The target is a winged helix DNA-binding protein from Alphaproteobacteria.

Target sequence: MTTTSDGEALSDNPVTGTLHTVTKEYFDLTRLIERLHRRLLDVVRNELINNGINQVNAVQAMLLANIGEEEIVIRDLTSRGYYLGSNVSYNIKKLVDLGFLTQTRAPHDKRSFTICLTDKGKQVSELIGTLQGQLAERFVGEIVDVDEVKAGTKLLRRLERSYTDYIDFGDL

Starting minibinder: SILDNLSDEEMEELMRAYNEEMREKYYKETGDESAYDMDDDEFSMYILTLSDKGLEEFEQFAEEYFQ

Predicted complex (target, then binder):
């Protein structure tokens, strides 16, 4: 004659089963993000190979594309999330030495560096921009629709903001 | 080089170790306390650009670190 529990128990109620399901879907999403990032880098690597570009890897080429026509203070690169912080200075220095970037230090501040593309860097950036445009034309409308792209972008932006808040404040 | 084969976690660990050692060395050699006012990205960028051999010296540090 006992009615079904409404989930009042701590460890043995339906809420625990729901948490396992949510956890699984979240893990699947995070693994997909990791795999998709690797696939995108593979696409870029193939484009570099097809164009005879062997001095930069896919990560470095994407960095050049993200800089574009801007003069950027290096601190802004890390805050924009274009690079994981551990590799930024190494990759920038390497790209400067290879002639893809110029750097300028502010006269009165040792910590302030600006960077911009050289003509050599612009060639790589334009190659990646053209590739991205071709992929967008090929995929959107045939493989995915615009609304799916907008929804995915919205989800990813919300996760990015949540991770940033967690890192800064422990706020979930 | 060894740097090409590091995971992101290994590179992050290496950069932290490099910054820690180089902040102390730079301060001991120059007396310039700005070594401790910069964050890790700022300092590593500064120290790597001090000489044309910055990458070579960093790579040598990495080889010794992972021995």
């Amino acid at each position: 004659m006992t009615t079904t529990s409404d989930g009042e128990a701590l460890s043995d109620n339906p809420v625990t089963g729901t948490l396992h399901t949510v956890t699984k879907e979240y893990f699947d999403l995070t693994r997909l993000i990791e795999r998709l990032h690797r696939r995108l880098l593979d696409v870029v690597r193939n484009e570099l190979i097809n164009n005879g570009i062997n001095q930069v890897n896919a990560v470095q080429a994407m960095l050049l594309a993200n800089i574009g026509e801007e003069e950027i203070v290096i601190r802004d690169l890390t805050s924009r999330g274009y690079y994981l912080g551990s590799n930024v200075s190494y990759n920038i220095k390497k790209l400067v030495d290879l002639g893809f970037l110029t750097q300028t230090r502010a006269p009165h501040d040792k910590r302030s560096f600006t960077i911009c593309l050289t003509d050599k860097g612009k060639q790589v950036s334009e190659l990646i921009g053209t590739l991205q445009g071709q992929l967008a034309e090929r995929f959107v409308g045939e493989i995915v629709d615009v609304d799916e792209v907008k929804a995915g972008t919205k989800l990813l932006r919300r996760l990015e903001r949540s991770y940033t808040d967690y890192i800064d404040f422990g706020d979930l | 080089s060894i740097l090409d084969n590091l995971s992101d976690e290994e590179m992050e660990e290496l950069m932290r170790a490099y910054n820690e050692e180089m902040r102390e060395k730079y301060y001991k050699e120059t007396g310039d306390e700005s070594a401790y006012d910069m964050d890790d990205d700022e300092f590593s960028m500064y120290i790597l650009t001090l000489s044309d051999k910055g990458l070579e010296e960093f790579e040598q540090f990495a080889e010794e670190y992972f021995q």

The site spans target helices carrying Ile74, Arg75 and Gly85 to Lys94, strands carrying Gln103 and Phe113, and a loop carrying Arg111. Residues numbered 74 or higher are the target's, and lower numbers are the binder's. Nothing here is measured: all structures and effects are computed. Each round edits the best design so far and is compared with it.

In round 1, what comes of glutamate in place of Asp41 and isoleucine in place of both Leu48 and Leu55?

Prediction: Binding is much weaker, with no reliable pose. Leu48 originally rests against the target's Ser89 and Lys93, and Leu55 against Tyr90, Lys93 and Lys94. Isoleucine branches nearer the backbone and may fit poorly, though Glu41 could also contribute.

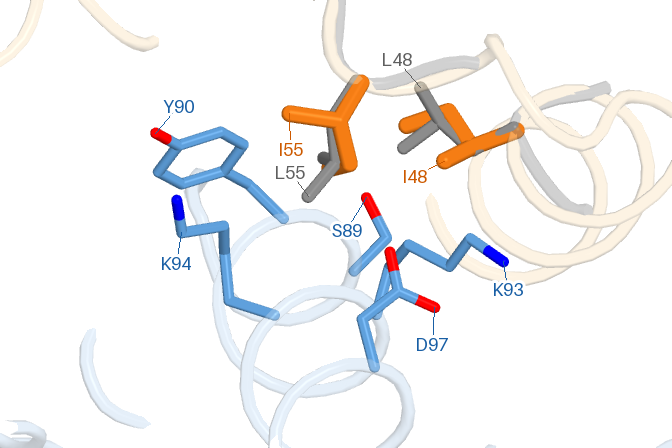
Isoleucines 48 and 55 near Tyr90 and Lys93, with old side chains gray, new ones orange and target residues blue. The close-ups each come from a single predicted structure, whose polar contacts are dashed; only those that persist from model to model count as bonds in the text.

Round 2 puts threonine in place of Met11 and tryptophan in place of Ser34. What follows?

Prediction: Affinity is expected to fall. Thr11 keeps methionine's contacts with Ser86 and Asn87, and Trp34 reaches Arg111. However, the target's Lys110 loses its salt bridge to Asp32 and its packing with Met38 and Tyr46, which may explain the decline.

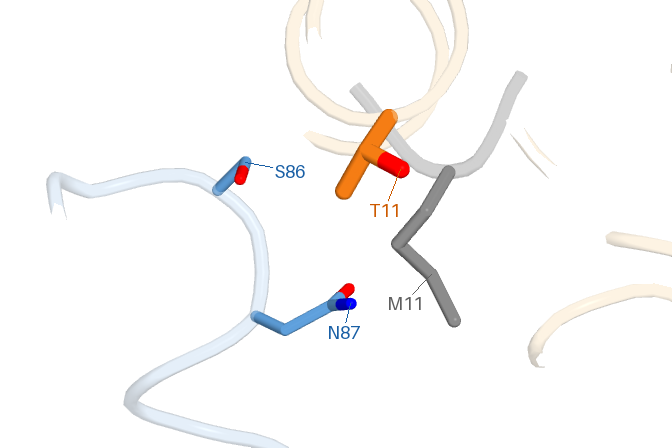
Threonine in place of Met11, beside Ser86 and Asn87.

How does round 3 fare with tyrosine in place of Met15 and proline in place of Glu42?

Prediction: The design binds far worse, and its placement is uncertain. Met15 only grazes the target, but Glu42 forms a salt bridge with Arg75. Proline removes that charge and may distort the binder's third helix.

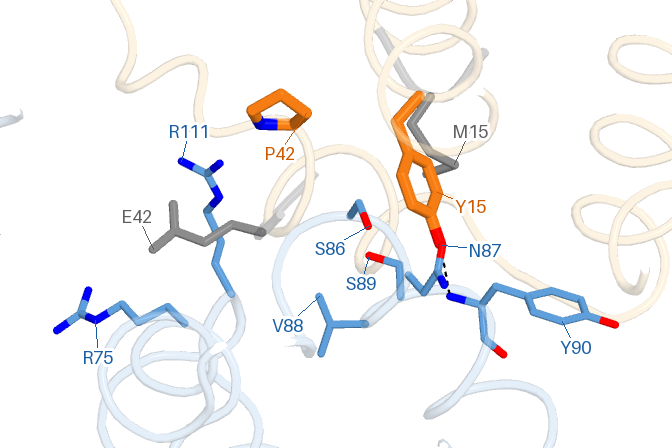
Tyr15 and Pro42, with the target's Arg75, Ser86 and Arg111.

Round 4 has alanine in place of Asp41, leucine in place of Tyr46 and serine in place of Thr49. Does affinity change?

Prediction: It stays about the same. Ala41 meets Gly85, Leu46 trades Arg105 and Lys110 for Phe113, and Ser49 hydrogen-bonds to Gln103. Losses elsewhere, including Ser44's hydrogen bond to Ser89, may offset these gains.

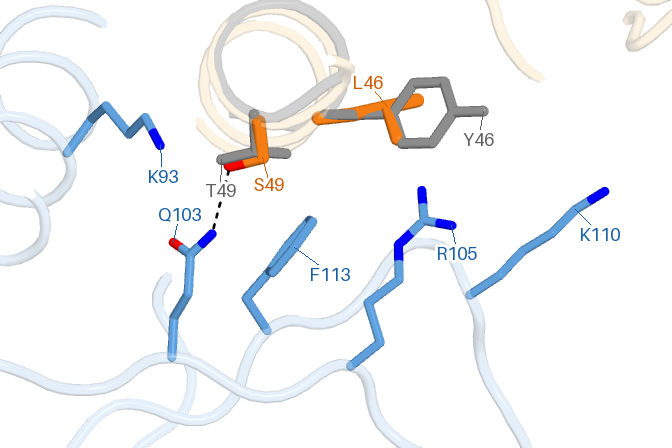
Ser49 and Leu46, with the target's Gln103, Arg105 and Phe113.

What about leucine in place of Met11 and alanine in place of Leu48, in round 5?

Prediction: The pair is highly unfavorable and yields no dependable complex. Alanine is probably too short to cover Ser89 and Lys93 as Leu48 does, although the edit facing Ser86 and Asn87 may also matter.

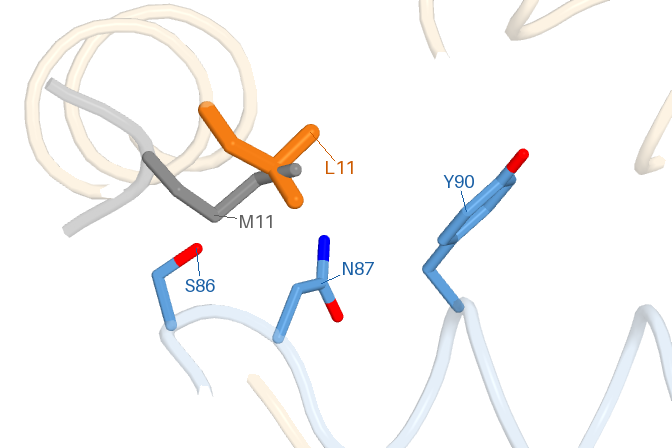
Leucine in place of Met11, near Ser86, Asn87 and Tyr90.

Round 6 brings leucine in place of Glu42, asparagine in place of Ser44 and aspartate in place of Leu48. What happens?

Prediction: Binding is far weaker, without a trustworthy pose. The edits remove the charge facing Arg75, the hydroxyl bonded to Ser89 and the nonpolar packing against Lys93. Their separate costs are unknown.

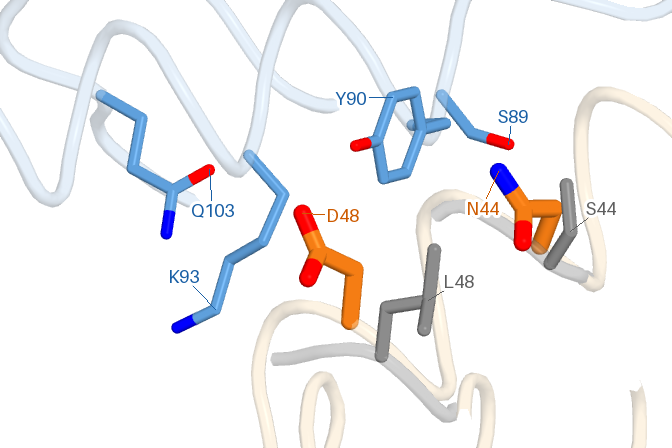
Asp48 and Asn44 near Ser89 and Lys93, overlaid on the earlier design's pose.

In round 7, what is the effect of phenylalanine in place of Met45 and serine in place of Thr49?

Prediction: Binding is stronger, and both edits carry forward. Phe45 keeps methionine's contacts with Ile74, Ile92 and Phe113, gives up Ser89, and adds Lys93 and Gln103. Its ring plausibly fills this hydrophobic patch better, while Ser49 only brushes Phe113. Asp32 switches its salt bridge from Lys110 to Arg111.

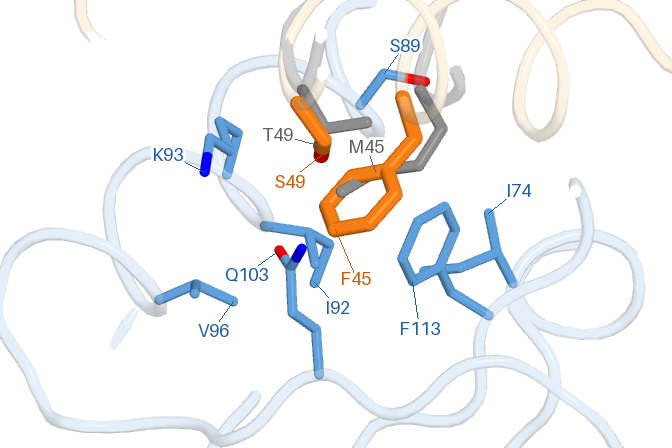
Phe45 and Ser49, with the target's Ile74, Ile92 and Phe113.

Round 8 tries glutamine in place of Glu12, alanine in place of Asp41 and leucine in place of Phe45. How does it compare?

Prediction: The trio is expected to enhance affinity and is kept. Leu45 retains all the ring's partners except Gln103, so aromaticity seems unnecessary. Ala41 exchanges a hydrogen bond to Thr78 for packing on Ile74, and Gln12 lets go of Ser86. Glu42 also no longer lies close to the like-charged Asp109. No single edit can take the credit.

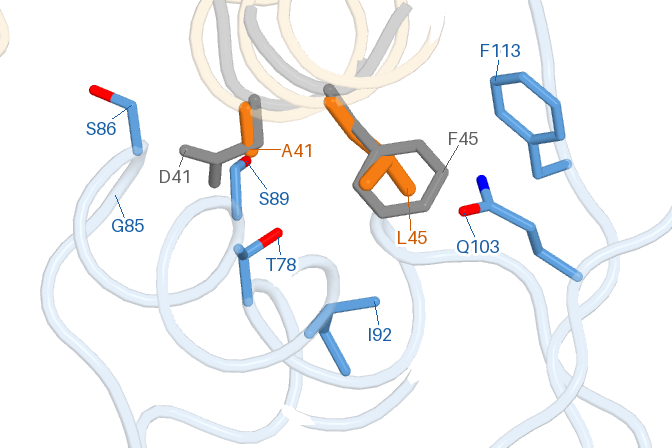
Leu45 and Ala41, with the target's Thr78, Ile92 and Phe113.

What does round 9 do with phenylalanine in place of Met11 and glutamate in place of Asp32?

Prediction: Binding is essentially unchanged, and neither edit is kept. Phe11 lies against Asn87 and Tyr90 just as methionine does, and the longer acid preserves the salt bridge to Arg111.

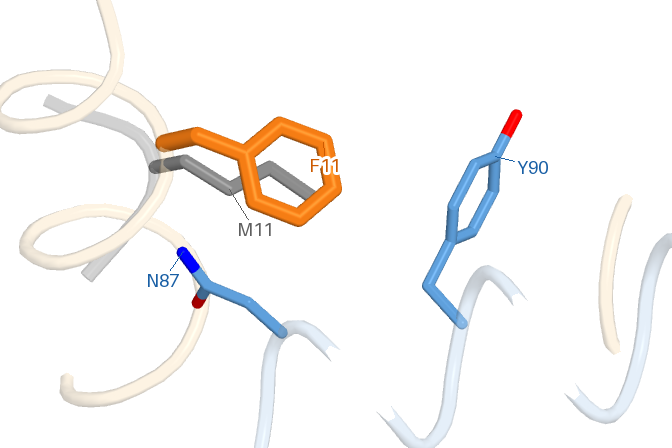
Phenylalanine in place of Met11, beside Asn87 and Tyr90.

Round 10 sets alanine in place of Met15, lysine in place of Tyr26 and isoleucine in place of Tyr46. What results?

Prediction: The design binds worse. Position 15 loses Asn87, position 26 its faint touch on Arg111, and position 46 its contact with Phe113. Arg111 also loses its bonds to Asp32 and Ser34, so the cost may be spread widely.

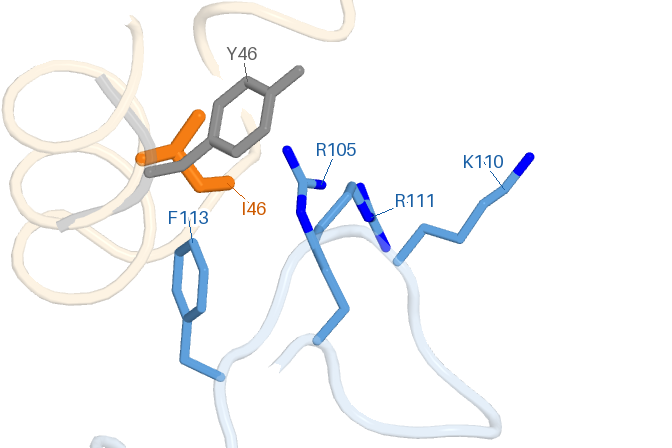
Isoleucine in place of Tyr46, near Arg111 and Phe113.

And round 11, with phenylalanine in place of Met38 and glutamine in place of Glu42?

Prediction: Affinity is expected to drop sharply, and no convincing pose emerges. Glutamine has glutamate's shape but cannot form its salt bridge with Arg75, suggesting that charge matters. Replacing Met38, which leans on Arg111, may contribute too.

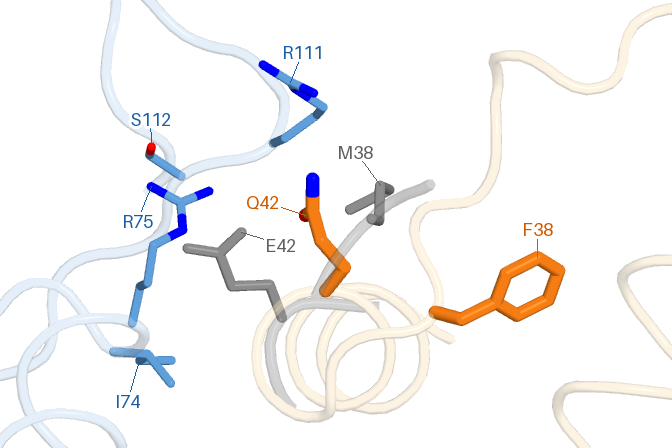
Gln42 and Phe38, with the target's Ile74, Arg75 and Arg111.

Round 12 uses leucine in place of both Met11 and Asp40, and lysine in place of Glu42. What is the outcome?

Prediction: Binding is much weaker, with the pose unresolved. Asp40 scarcely reaches Ser86, whereas lysine would set a positive charge against Arg75. Repulsion is plausible, but Leu11, also present in round 5, cannot be excluded.

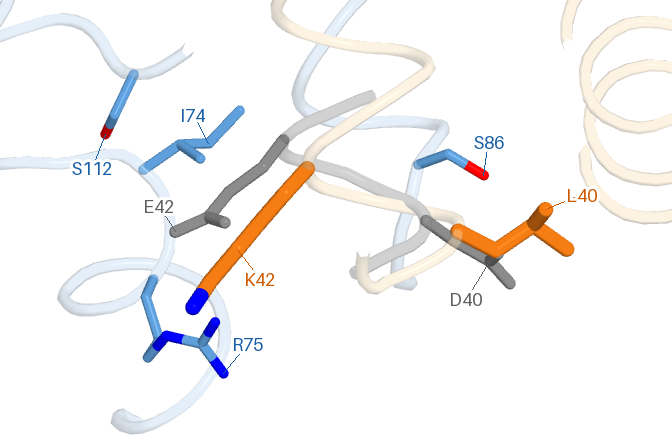
Lys42 and Leu40 near Arg75 and Ser86, overlaid on the earlier design's pose.

In round 13, how do threonine in place of Ser44 and glutamine in place of Leu55 perform?

Prediction: Together they are unfavorable. Thr44 gains a hydrogen bond to Ser86, but Gln55 keeps only Tyr90, losing Lys93 and Lys94. Leucine probably suits the nonpolar stems of these lysines better than an amide does.

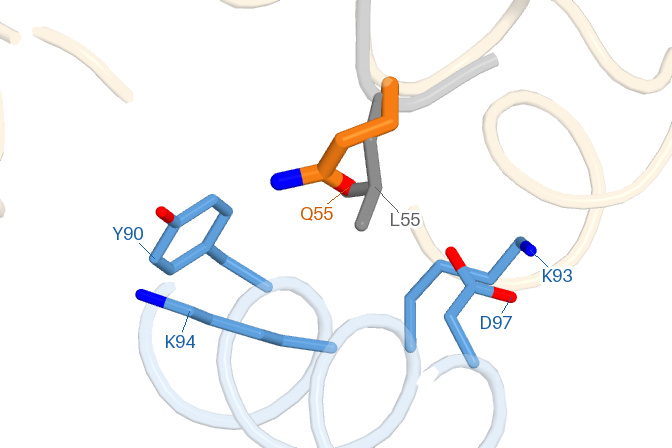
Glutamine in place of Leu55, near Tyr90, Lys93 and Lys94.

Round 14 combines phenylalanine in place of Met11 with methionine in place of Leu45. Where does that lead?

Prediction: Binding is weaker. Phe11 holds Asn87 and Tyr90, as in the neutral round 9, so position 45 is the likelier cause. Methionine keeps Ile74 and Ile92 and reaches Gln103, but loses Lys93 and Phe113.

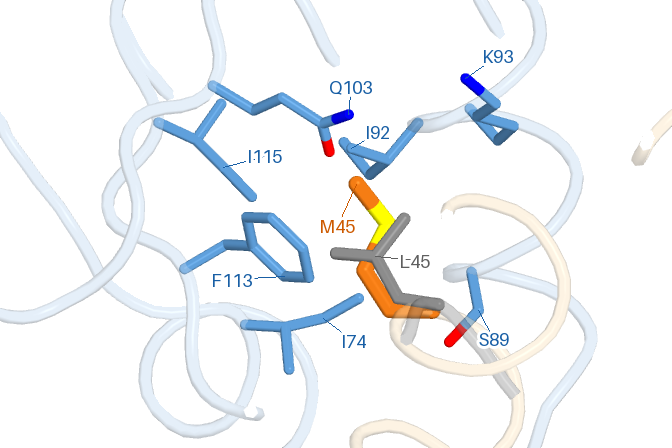
Methionine in place of Leu45, near Ile74, Ile92 and Phe113.

What follows in round 15 from histidine in place of Ala41 and asparagine in place of Leu45?

Prediction: The design binds far worse. His41 leaves Ile74 and hydrogen-bonds to the backbone of Gly85, while Asn45 abandons the hydrophobic patch for a bond to Ser89. The new polar contacts apparently cannot repay the lost packing.

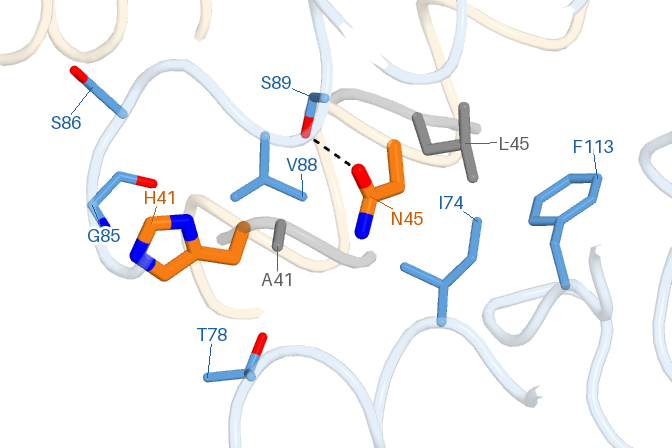
Asn45 and His41, with the target's Ile74, Gly85 and Ser89.

Round 16 has phenylalanine in place of Leu3 and serine in place of both Asp39 and Leu45. What do they do?

Prediction: They are expected to reduce affinity greatly. Position 3 still packs on Tyr90, and position 39 loses only a marginal contact with Arg75. Ser45, like asparagine, bonds to Ser89 and vacates the hydrophobic patch, the probable main cost.

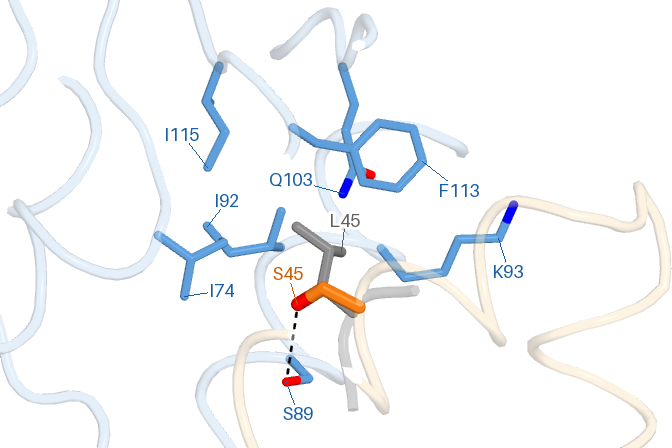
Serine in place of Leu45, near Ile74, Ser89 and Phe113.

In round 17, what comes of leucine in place of Tyr46 and arginine in place of Glu59?

Prediction: Binding is stronger, and both edits stay. Leu46 keeps Phe113 and releases Arg111, while Arg59 loses glutamate's light touch on Tyr90. These contacts do not explain the gain, but others may: Asp4 now pairs with Lys94, Asp8 forms a backbone hydrogen bond with Asn87, and Ala41 meets Gly85.

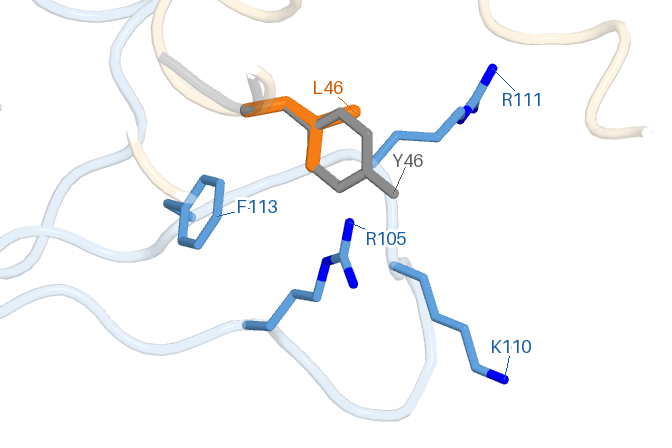
Leucine in place of Tyr46, near Arg111 and Phe113.

Round 17 gives the best design overall, carrying Gln12, Ala41, Leu45, Leu46, Ser49 and Arg59. It is predicted to bind far better than the start, with a confidently modelled interface.

Final sequence: SILDNLSDEEMQELMRAYNEEMREKYYKETGDESAYDMDDAEFSLLILSLSDKGLEEFRQFAEEYFQ

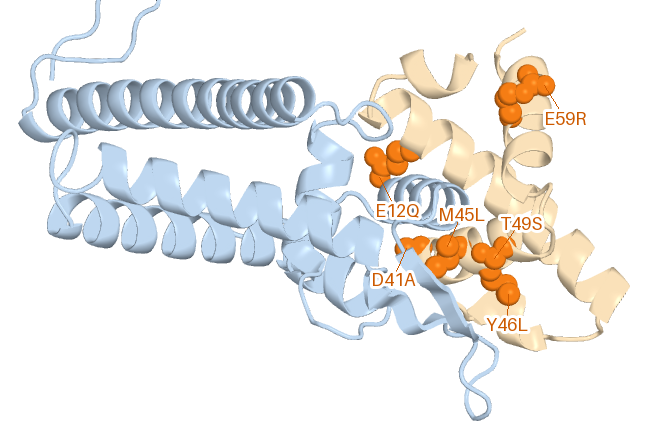
The final complex, with the target pale blue, the binder pale orange and side chains that differ from the start as orange spheres.

The predictions favor a binder whose third helix sets a sizeable hydrophobic side chain at position 45 against the target's Ile74, Ile92 and Phe113. Designs with leucine there do best, and those with asparagine or serine do poorly. They also favor glutamate at 42 opposite Arg75, leucine at 48 against Lys93, and leucine at 55 across Tyr90, Lys93 and Lys94. Every replacement at these three positions comes with weaker predicted binding, though always alongside other edits.

Around this core, the favored design has a small alanine at 41 by Gly85, leucine at 46 on Phe113 and serine at 49 bonded to Gln103, while Leu3, Met11 and Phe58 gather around Tyr90. The predictions argue against losing the acid facing Arg75, reshaping the leucines along Lys93, or trading hydrophobic packing for a new hydrogen bond.